The target is the metal-independent phosphoserine phosphatase (IPSP) of Arabidopsis thaliana. The site is a largely helical surface rich in acidic residues, with an adjoining strand and nearby loops, and the binder is a 126-residue nanobody. All structures and outcomes here are computed predictions, and none has been tested experimentally.

Target sequence: MGHEWIDAEREFKWSEDVKVESEVTEIVLVRHGETTWNAAGRIQGQIESDLNEVGLKQAVAIAERLGKEERPVAVYSSDLKRAKDTALMIAKTCFCPEVIEVPDLKERHVGSLQGLYWKEGAEKEPEAYSAFFSSQNDLEIPGGGESFDQLADRSMDALEQIAKKHKGERVIVVTHGGVLRAIYLRITQASSAGKLLNASVNVVHLRDQKWIIDSWSDVSHLSSVGFLQRGFDGDAKP

Starting nanobody sequence: EVQLVESGGGVVQPGGSLRLSCAASGFDFSYYAMRWYRQAAGIERELIASIYRGGTTNYVKSVKGRFTISRDNSENTMYLQMNSLRAEDTGLYYCAKERWDVYGSTGKTVEKFDYWGQGTLVTVSS

Computed backbone of the complex, before any changes:
């Protein structure tokens, strides 16, 4: 063993031995099931759209999967109906008596893009379209829309407050593609969160005030039901 | 134990300005997003502005550009600077720590959170 190996071995071993943590908060983040507007390629943002037939089947599939796993102590959802409906199915199957509505977990307000088809956004609302895809994180989308930073701050604040209430416990949180992307990017500092698919399971852990991605974009429970391969609702770029 | 005390309300003419304050105690102020709500006569309380731990702010359309929410974590105080006041801004203004609703597995509301101050009255005389 050389000199540097002895020093690195002692520091490495010391870090591993001293920092054993016994308490982990687990948050299972779920993107709501497919909606009629998801299937149509239509921009929802904060406009309500119902789960379609596929979305309802996806909600059943994820509820059945989570019902076979460790029982959560609570189920949280955004205040948008598509998320609440997915969360209610999960809560029923997991025997959770309550769903806690968290308005700050609602999808990004995307301004004047809301209601448009993605294919027509650049022509009908060029300023809003450009702002949505901009790398400028503090740029608000025209028409009352949110910047990425506004979305990410409220998403992370909500996640932190949920974690504070459930130290050492497991909870389920049903939310939206934009929120999940913001959480992922804030935790990892990556440039992309990948595709965020309807009814995907995304697991984060909080240990010693540090967020860790345990698993991301898991759709293994959807093999028989299916899902849209399109990632635009959760991706920052086309 | 949690206390939120609003102040700075008063009577002002249209086009005028007021600065509201919310003094907070009994919790770790810097850890929480903070919000201003208002309630006009015959109307439910409405969220008008939010400020988050990261410093970003959100406003409803009716006040955006006229109102500015800010916070001073060293003083455990949140502010609302209200400019270009209109008659429709008349109402009771509340600060709030968080707003979460609880509902049962059937979708019926079971509990609402209640971390509000006492409110401060703003009257814009027309």
């Amino acid at each position: 063993m050389g000199h540097e190996w002895i020093d690195a071995e002692r520091e490495f071993k010391w870090s591993e031995d001293v920092k054993v943590e016994s308490e982990v908060t687990e948050i299972v983040l779920v993107r709501h099931g497919e909606t009629t507007w998801n299937a149509a390629g239509r921009i929802q943002g904060q406009i309500e759209s119902d789960l379609n037939e596929v979305g309802l089947k996806q909600a059943v599939a994820i509820a059945e999967r989570l019902g076979k796993e460790e029982r959560p102590v609570a189920v949280y959802s955004s205040d948008l109906k598509r998320a609440k409906d997915t969360a209610l199915m999960i809560a029923k199957t997991c025997f959770c008596p309550e769903v806690i509505e968290v308005p700050d977990l609602k999808e990004r307000h995307v301004g004047s893009l809301q209601g448009l088809y993605w294919k027509e956004g650049a022509e009908k609302e060029p300023e809003a379209y450009s702002a949505f895809f901009s790398s400028q994180n503090d740029l608000e989308i025209p028409g009352g829309g949110e910047s990425f930073d506004q979305l990410a701050d409220r998403s992370m604040d909500a996640l932190e407050q949920i974690a504070k209430k459930h130290k050492g416990e497991r909870v389920i949180v049903v939310t939206h593609g934009g929120v999940l992307r913001a959480i992922y990017l804030r935790i990892t500092q990556a440039s992309s969160a990948g595709k965020l698919l309807n009814a995907s399971v995304n697991v984060v852990h909080l240990r010693d005030q540090k967020w860790i991605i345990d698993s991301w974009s898991d759709v293994s429970h959807l093999s028989s039901v299916g899902f849209l391969q399109r990632g635009f609702d959760g991706d920052a770029k086309p | 134990e949690v206390q939120l005390v609003e102040s700075g309300g008063g009577v002002v003419q249209p086009g005028g300005s007021l600065r509201l304050s919310c003094a907070a105690s009994g919790f770790d102020f810097s850890y929480y997003a903070m919000r201003w709500y208002r309630q006009a006569a015959g109307i439910e309380r409405e969220l008008i502005a939010s400020i988050y731990r990261g410093g970003t702010t959100n406003y409803v359309k009716s006040v955006k550009g006229r109102f500015t929410i800010s916070r001073d974590n060293s003083e455990n105080t949140m502010y609302l600077q209200m400019n270009s006041l209109r008659a429709e801004d008349t109402g009771l203004y509340y600060c709030a720590k968080e707003r979460w609703d609880v509902y049962g597995s059937t979708g019926k509301t079971v509990e609402k959170f209640d971390y509000w101050g006492q409110g401060t009255l703003v009257t814009v005389s027309s």

Residues are numbered sequentially along each chain, without an antibody numbering scheme. In the starting complex, the binder's CDR2 lies against the target helix around Asp153 and Asp157, CDR1 reaches Gln161 and Lys164, and CDR3 runs along the target strand bearing Val99 and Glu101. Each mutant is built on and compared with the baseline, the best design at that point. All swaps are in the binder.

The predicted affinity of the p.Arg35His mutant, set against the starting baseline, comes out about even. In CDR1, Arg35 forms a salt bridge with target Asp104, which the shorter histidine hardly reaches. New polar contacts from binder Tyr31 and Arg53 to target Glu160 may offset the loss, or the bridge may be worth little. Arg35 stays in the baseline.

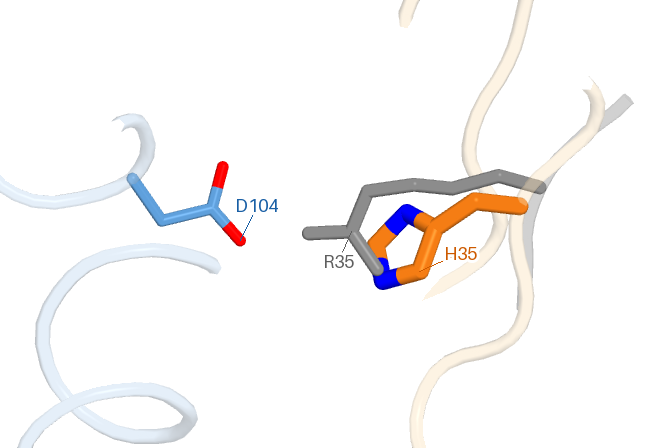
The p.Arg35His swap beside target Asp104, with the old side chain in gray, the new one in orange and the target's residues in blue. Throughout, dashed lines are the polar contacts of just the one model drawn; the discussion ignores those that don't recur across predictions.

After p.Gly104His, the modelled affinity for the target is lower. This CDR3 glycine only grazes target Leu88, Pro97 and Glu98, and histidine adds no firm contact there. Elsewhere, binder Arg53 lets go of target Asp157 and binder Glu98 comes near that same acid, while binder Asp28 gains contact with target Trp5. The changes around Asp157 may contribute, but the local contacts offer no explanation. The swap is dropped.

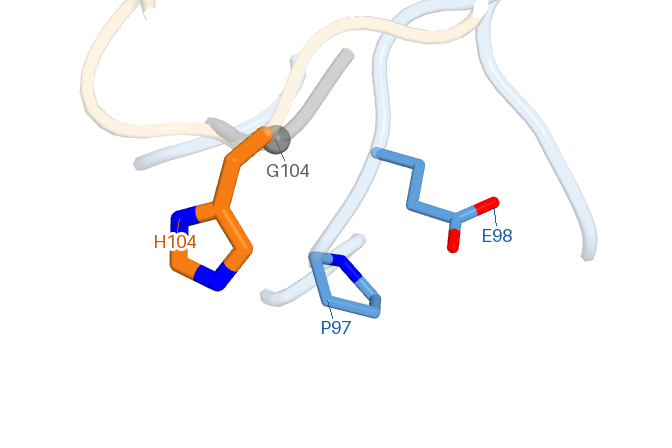
The p.Gly104His swap with target Pro97 and Glu98.

Applied to the baseline, p.Arg35Tyr is predicted to favor binding strongly. Tyrosine replaces the salt bridge to target Asp104 with a hydrogen bond and packs against that residue. Binder Arg99 also settles against target Pro103, though near the like charge of Lys106, and binder Tyr31 loses its packing with target Lys164. Since histidine gives no gain, the likely advantage is a rigid ring with enough reach to place a hydrogen bond donor at the carboxylate. This mutant becomes the baseline.

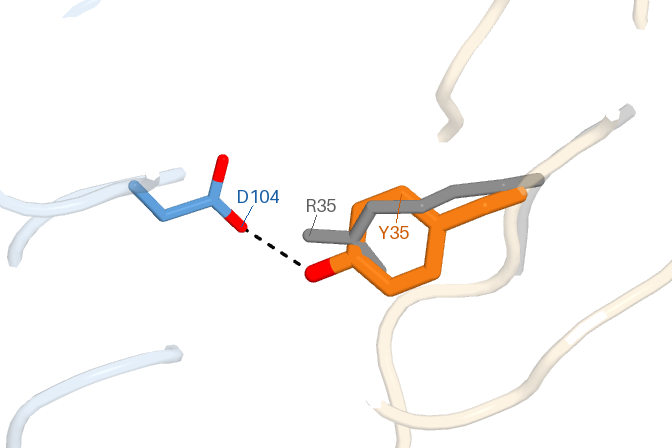
The p.Arg35Tyr swap with target Asp104.

The computed affinity of the p.Trp100Asn + p.Asp101Tyr mutant falls far behind that of the baseline. In CDR3, Trp100 nestles among target Tyr76, Ile100, Val102, Gln161, Ile162 and Lys165, while Asp101 pairs its backbone with that of target Glu101. The mutant cannot be placed reliably on the target, so its contacts are unknown. A small, polar asparagine would probably fill the largely hydrophobic pocket poorly, but the effects of the two swaps cannot be separated. Neither is kept.

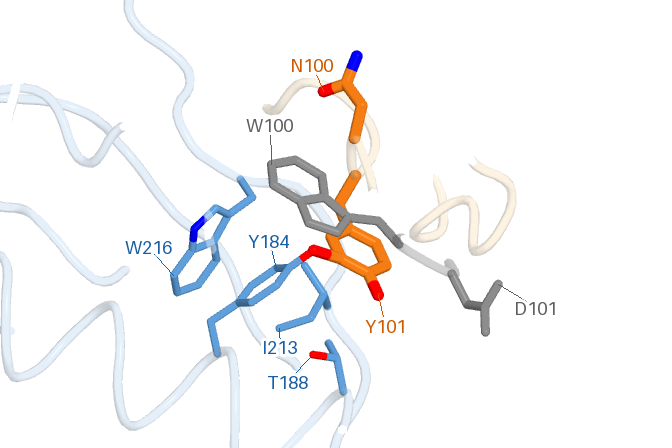
The p.Trp100Asn + p.Asp101Tyr swaps, with the old binder overlaid on the new pose and target Tyr184, Thr188, Ile213 and Trp216 drawn.

After p.Tyr35His + p.Trp100Gln, the expected affinity is much lower. The swaps remove both the tyrosine that bonds to target Asp104 and the indole that sits between the target's strand and helix, and no dependable binding mode emerges. Both double mutants lack Trp100, which suggests that it is an anchor, although losing Tyr35 probably costs something as well. The baseline is unchanged.

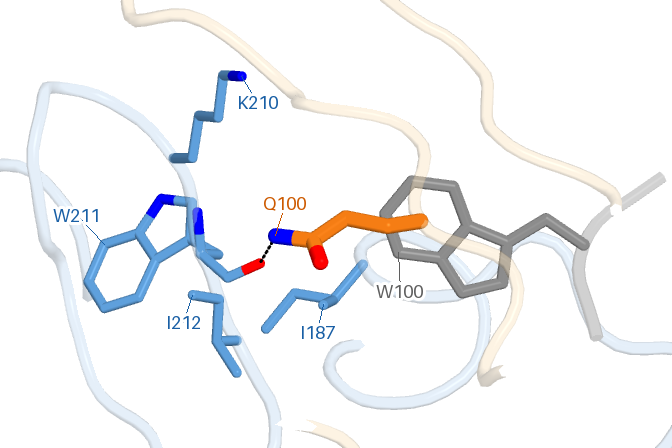
The p.Trp100Gln swap, with the old binder overlaid on the new pose and target Ile187, Lys210, Trp211 and Ile212 drawn.

Introduced into the baseline, p.Thr56Trp strongly disfavors predicted binding. In CDR2, Thr56 fits against target Asp149, Gln150 and Asp153, and hydrogen bonds to Asp153 through both backbone and side chain. With tryptophan, the binder's position becomes uncertain. The bulky ring plausibly crowds this close, polar contact while also removing the hydroxyl. Thr56 is retained.

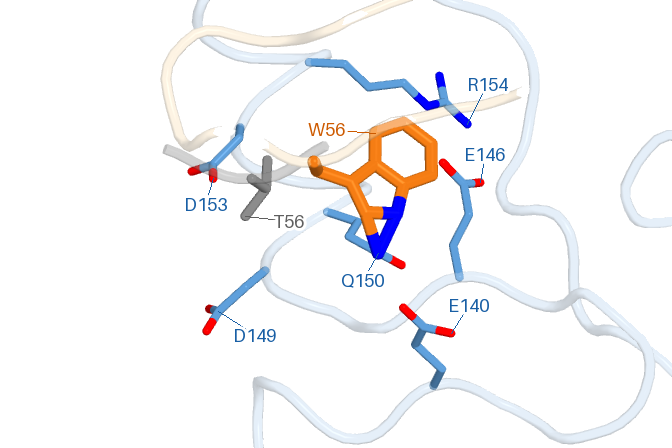
The p.Thr56Trp swap with target Glu140, Glu146, Asp149, Gln150, Asp153 and Arg154.

The modelled affinity of the p.Tyr31Asp + p.Asp101Arg mutant comes out ahead of the baseline. In CDR1, Asp31 keeps the backbone hydrogen bond to target Gln161 and adds a salt bridge to Lys164. In CDR3, Arg101 preserves the backbone pairing with target Glu101 and removes a negative charge from beside that acid. Both swaps improve the charge match, so either or both could account for the gain. They are carried forward together as the new baseline.

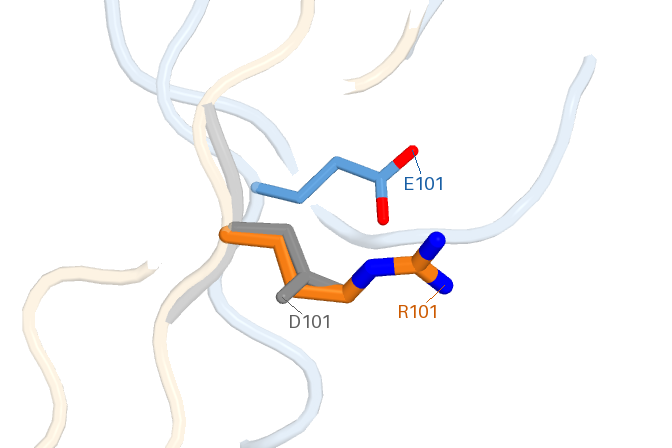
The p.Asp101Arg swap with target Glu101.

After p.Gly104Lys, the predicted affinity is essentially the same. Where glycine makes only glancing contact, lysine forms a salt bridge with target Glu98, and neighboring binder Ser105 gains a hydrogen bond to the backbone of target Cys96. However, binder Arg53 loses its bridge to target Glu160, and binder Tyr103 comes away from target Leu88. The gains and losses may cancel, and the swap is not adopted.

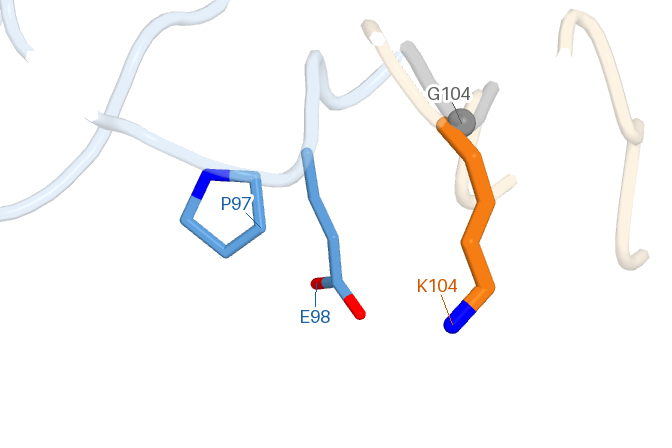
The p.Gly104Lys swap with target Pro97 and Glu98.

Applied to the baseline, p.Gly104Glu is computed to be about neutral for binding. The swap puts a negative charge near target Glu98. Binder Arg53 and Arg99 lose their salt bridges, while binder Tyr35 gains packing against target Asp104. Because opposite charges give the same outcome, pairing with target Glu98 seems to matter little at this position. The baseline stands.

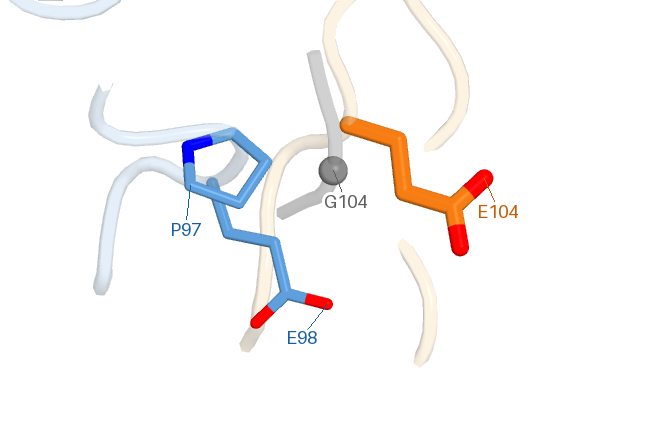
The p.Gly104Glu swap with target Pro97 and Glu98.

The expected affinity of the p.Gly55Arg mutant is roughly level with that of the baseline. This CDR2 position only brushes target Asp153, whether it holds glycine or arginine. No new salt bridge forms despite the acidic surroundings, and binder Tyr52 and Arg53 lose contacts with target Asp153 and Glu160, respectively. Simply adding positive charge near this helix appears insufficient, and Gly55 stays.

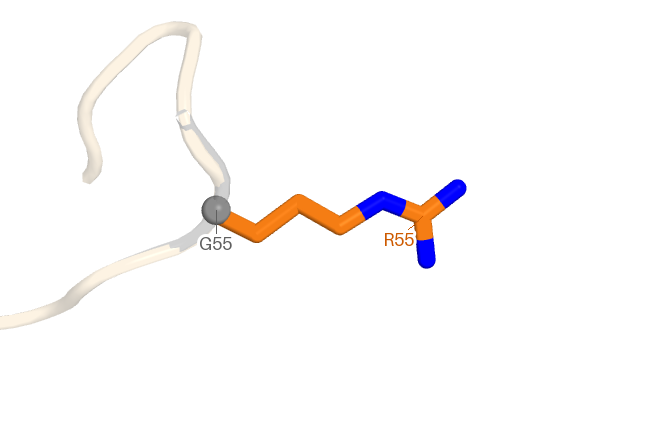
The p.Gly55Arg swap, with no target residue near enough to be drawn.

After p.Gly104Asp, the computed affinity for the target is higher. Like glycine, the aspartate only skims target Leu88 and Pro97, and it no longer touches target Glu98. The bridge from binder Arg53 to target Glu160 is lost, as it is with lysine and glutamate here. The contacts do not explain the gain. An effect of the short side chain on the shape of CDR3 is possible but unproven. This mutant becomes the baseline.

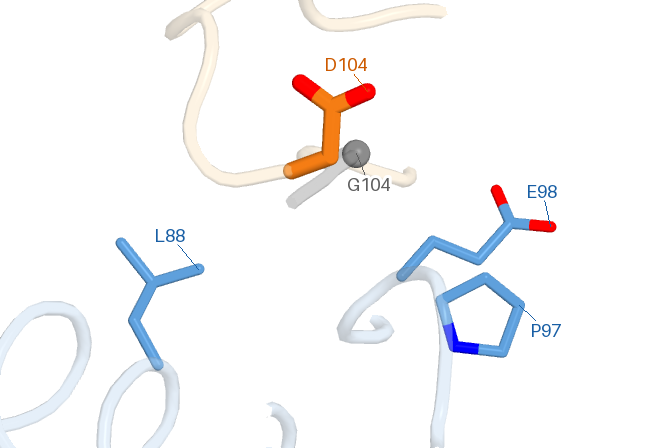
The p.Gly104Asp swap with target Leu88, Pro97 and Glu98.

Made in this baseline, p.Asp31Val is predicted to disfavor binding. Valine keeps the backbone hydrogen bond to target Gln161 and adds one to Lys164, but it cannot form the aspartate's salt bridge with that lysine. Binder Arg53 also loses its bridge to target Asp157 and its packing against Glu160. The result suggests that the negative charge at position 31 is useful in itself, and Asp31 is kept.

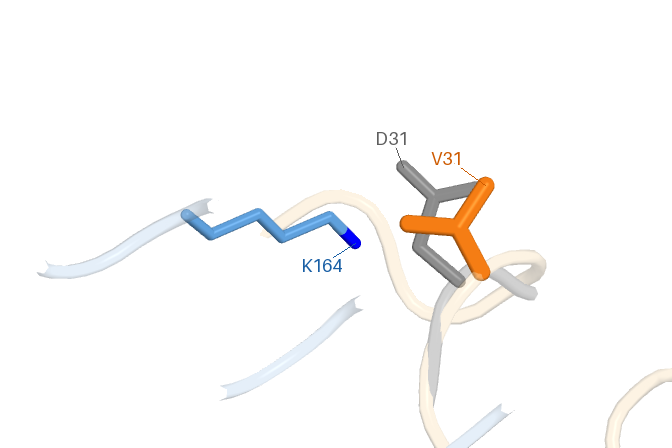
The p.Asp31Val swap with target Lys164.

The modelled affinity of the p.Thr56Asn mutant comes out slightly behind the baseline. Asparagine reproduces threonine's packing against target Asp149, Gln150 and Asp153, along with its hydrogen bonds to Asp153. The small cost may arise in CDR3, where binder Glu98 and Arg99 lose their salt bridges to target Lys165 and Asp104, and binder Glu98 and Glu111 approach target acids. A compact polar residue seems far easier to accommodate here than tryptophan, but Thr56 remains.

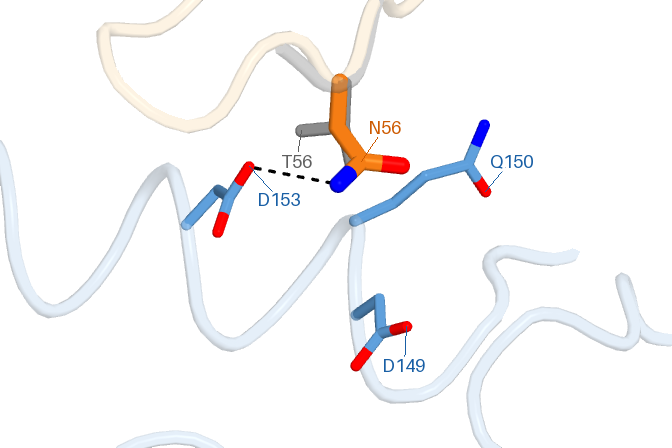
The p.Thr56Asn swap with target Asp149, Gln150 and Asp153.

After p.Arg101Tyr, the predicted affinity is about the same. Tyrosine keeps the backbone pairing and packing with target Glu101 and also rests against Pro103, while binder Asp31 trades its salt bridge to target Lys164 for a backbone hydrogen bond. Position 101 therefore appears not to need a positive charge, though the added packing may mask a loss. The baseline keeps Arg101.

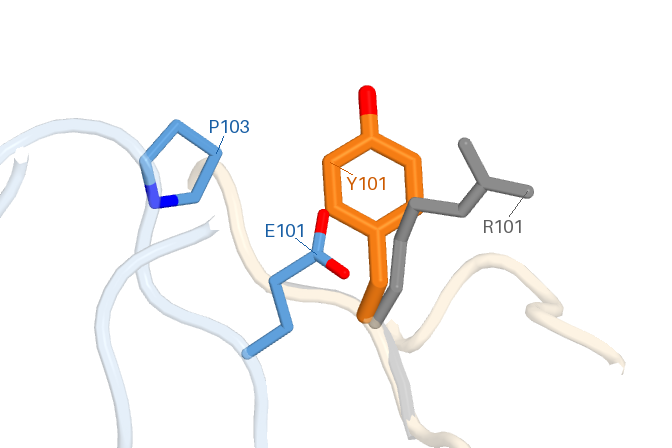
The p.Arg101Tyr swap with target Glu101 and Pro103.

The best design overall is p.Tyr31Asp + p.Arg35Tyr + p.Asp101Arg + p.Gly104Asp. Its predicted binding is far better than that of the starting nanobody, and its interface is modelled with confidence.

Final sequence: EVQLVESGGGVVQPGGSLRLSCAASGFDFSDYAMYWYRQAAGIERELIASIYRGGTTNYVKSVKGRFTISRDNSENTMYLQMNSLRAEDTGLYYCAKERWRVYDSTGKTVEKFDYWGQGTLVTVSS

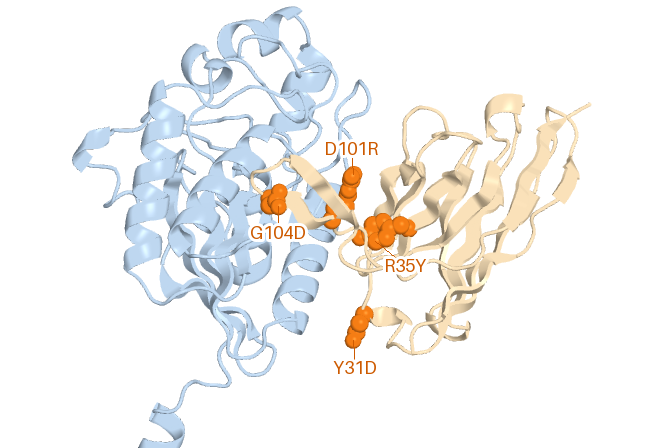
The whole final complex, with the target in pale blue, the binder in pale orange and the side chains that differ from the start as orange spheres.

Against this target, the predictions favor a binder that holds the strand and the helix together. In CDR3, the large aromatic Trp100 fills the pocket between them, while residue 101 and Tyr103 pair with the strand's backbone, and the Tyr103 ring lies against target Lys84 and Leu88. Binder Tyr35 and Tyr52 both hydrogen bond to target Asp104, and tyrosine is strongly preferred to arginine or histidine at position 35. Along the helix, the favored arrangement has a small polar residue at binder position 56, preferably threonine, Arg53 against target Asp157, and an aspartate at binder position 31 facing target Lys164.

Arginine and tyrosine serve about equally at binder position 101, where an acid beside target Glu101 is probably best avoided. At binder position 104, aspartate is favored and histidine disfavored, for reasons the contacts leave open. The predictions also argue against bulk at position 56, valine in place of Asp31 and, on the evidence of double mutants alone, smaller polar residues in place of Trp100. Extra positive charge at the rim, at binder position 55 or 104, brings no predicted benefit, even on so acidic a site.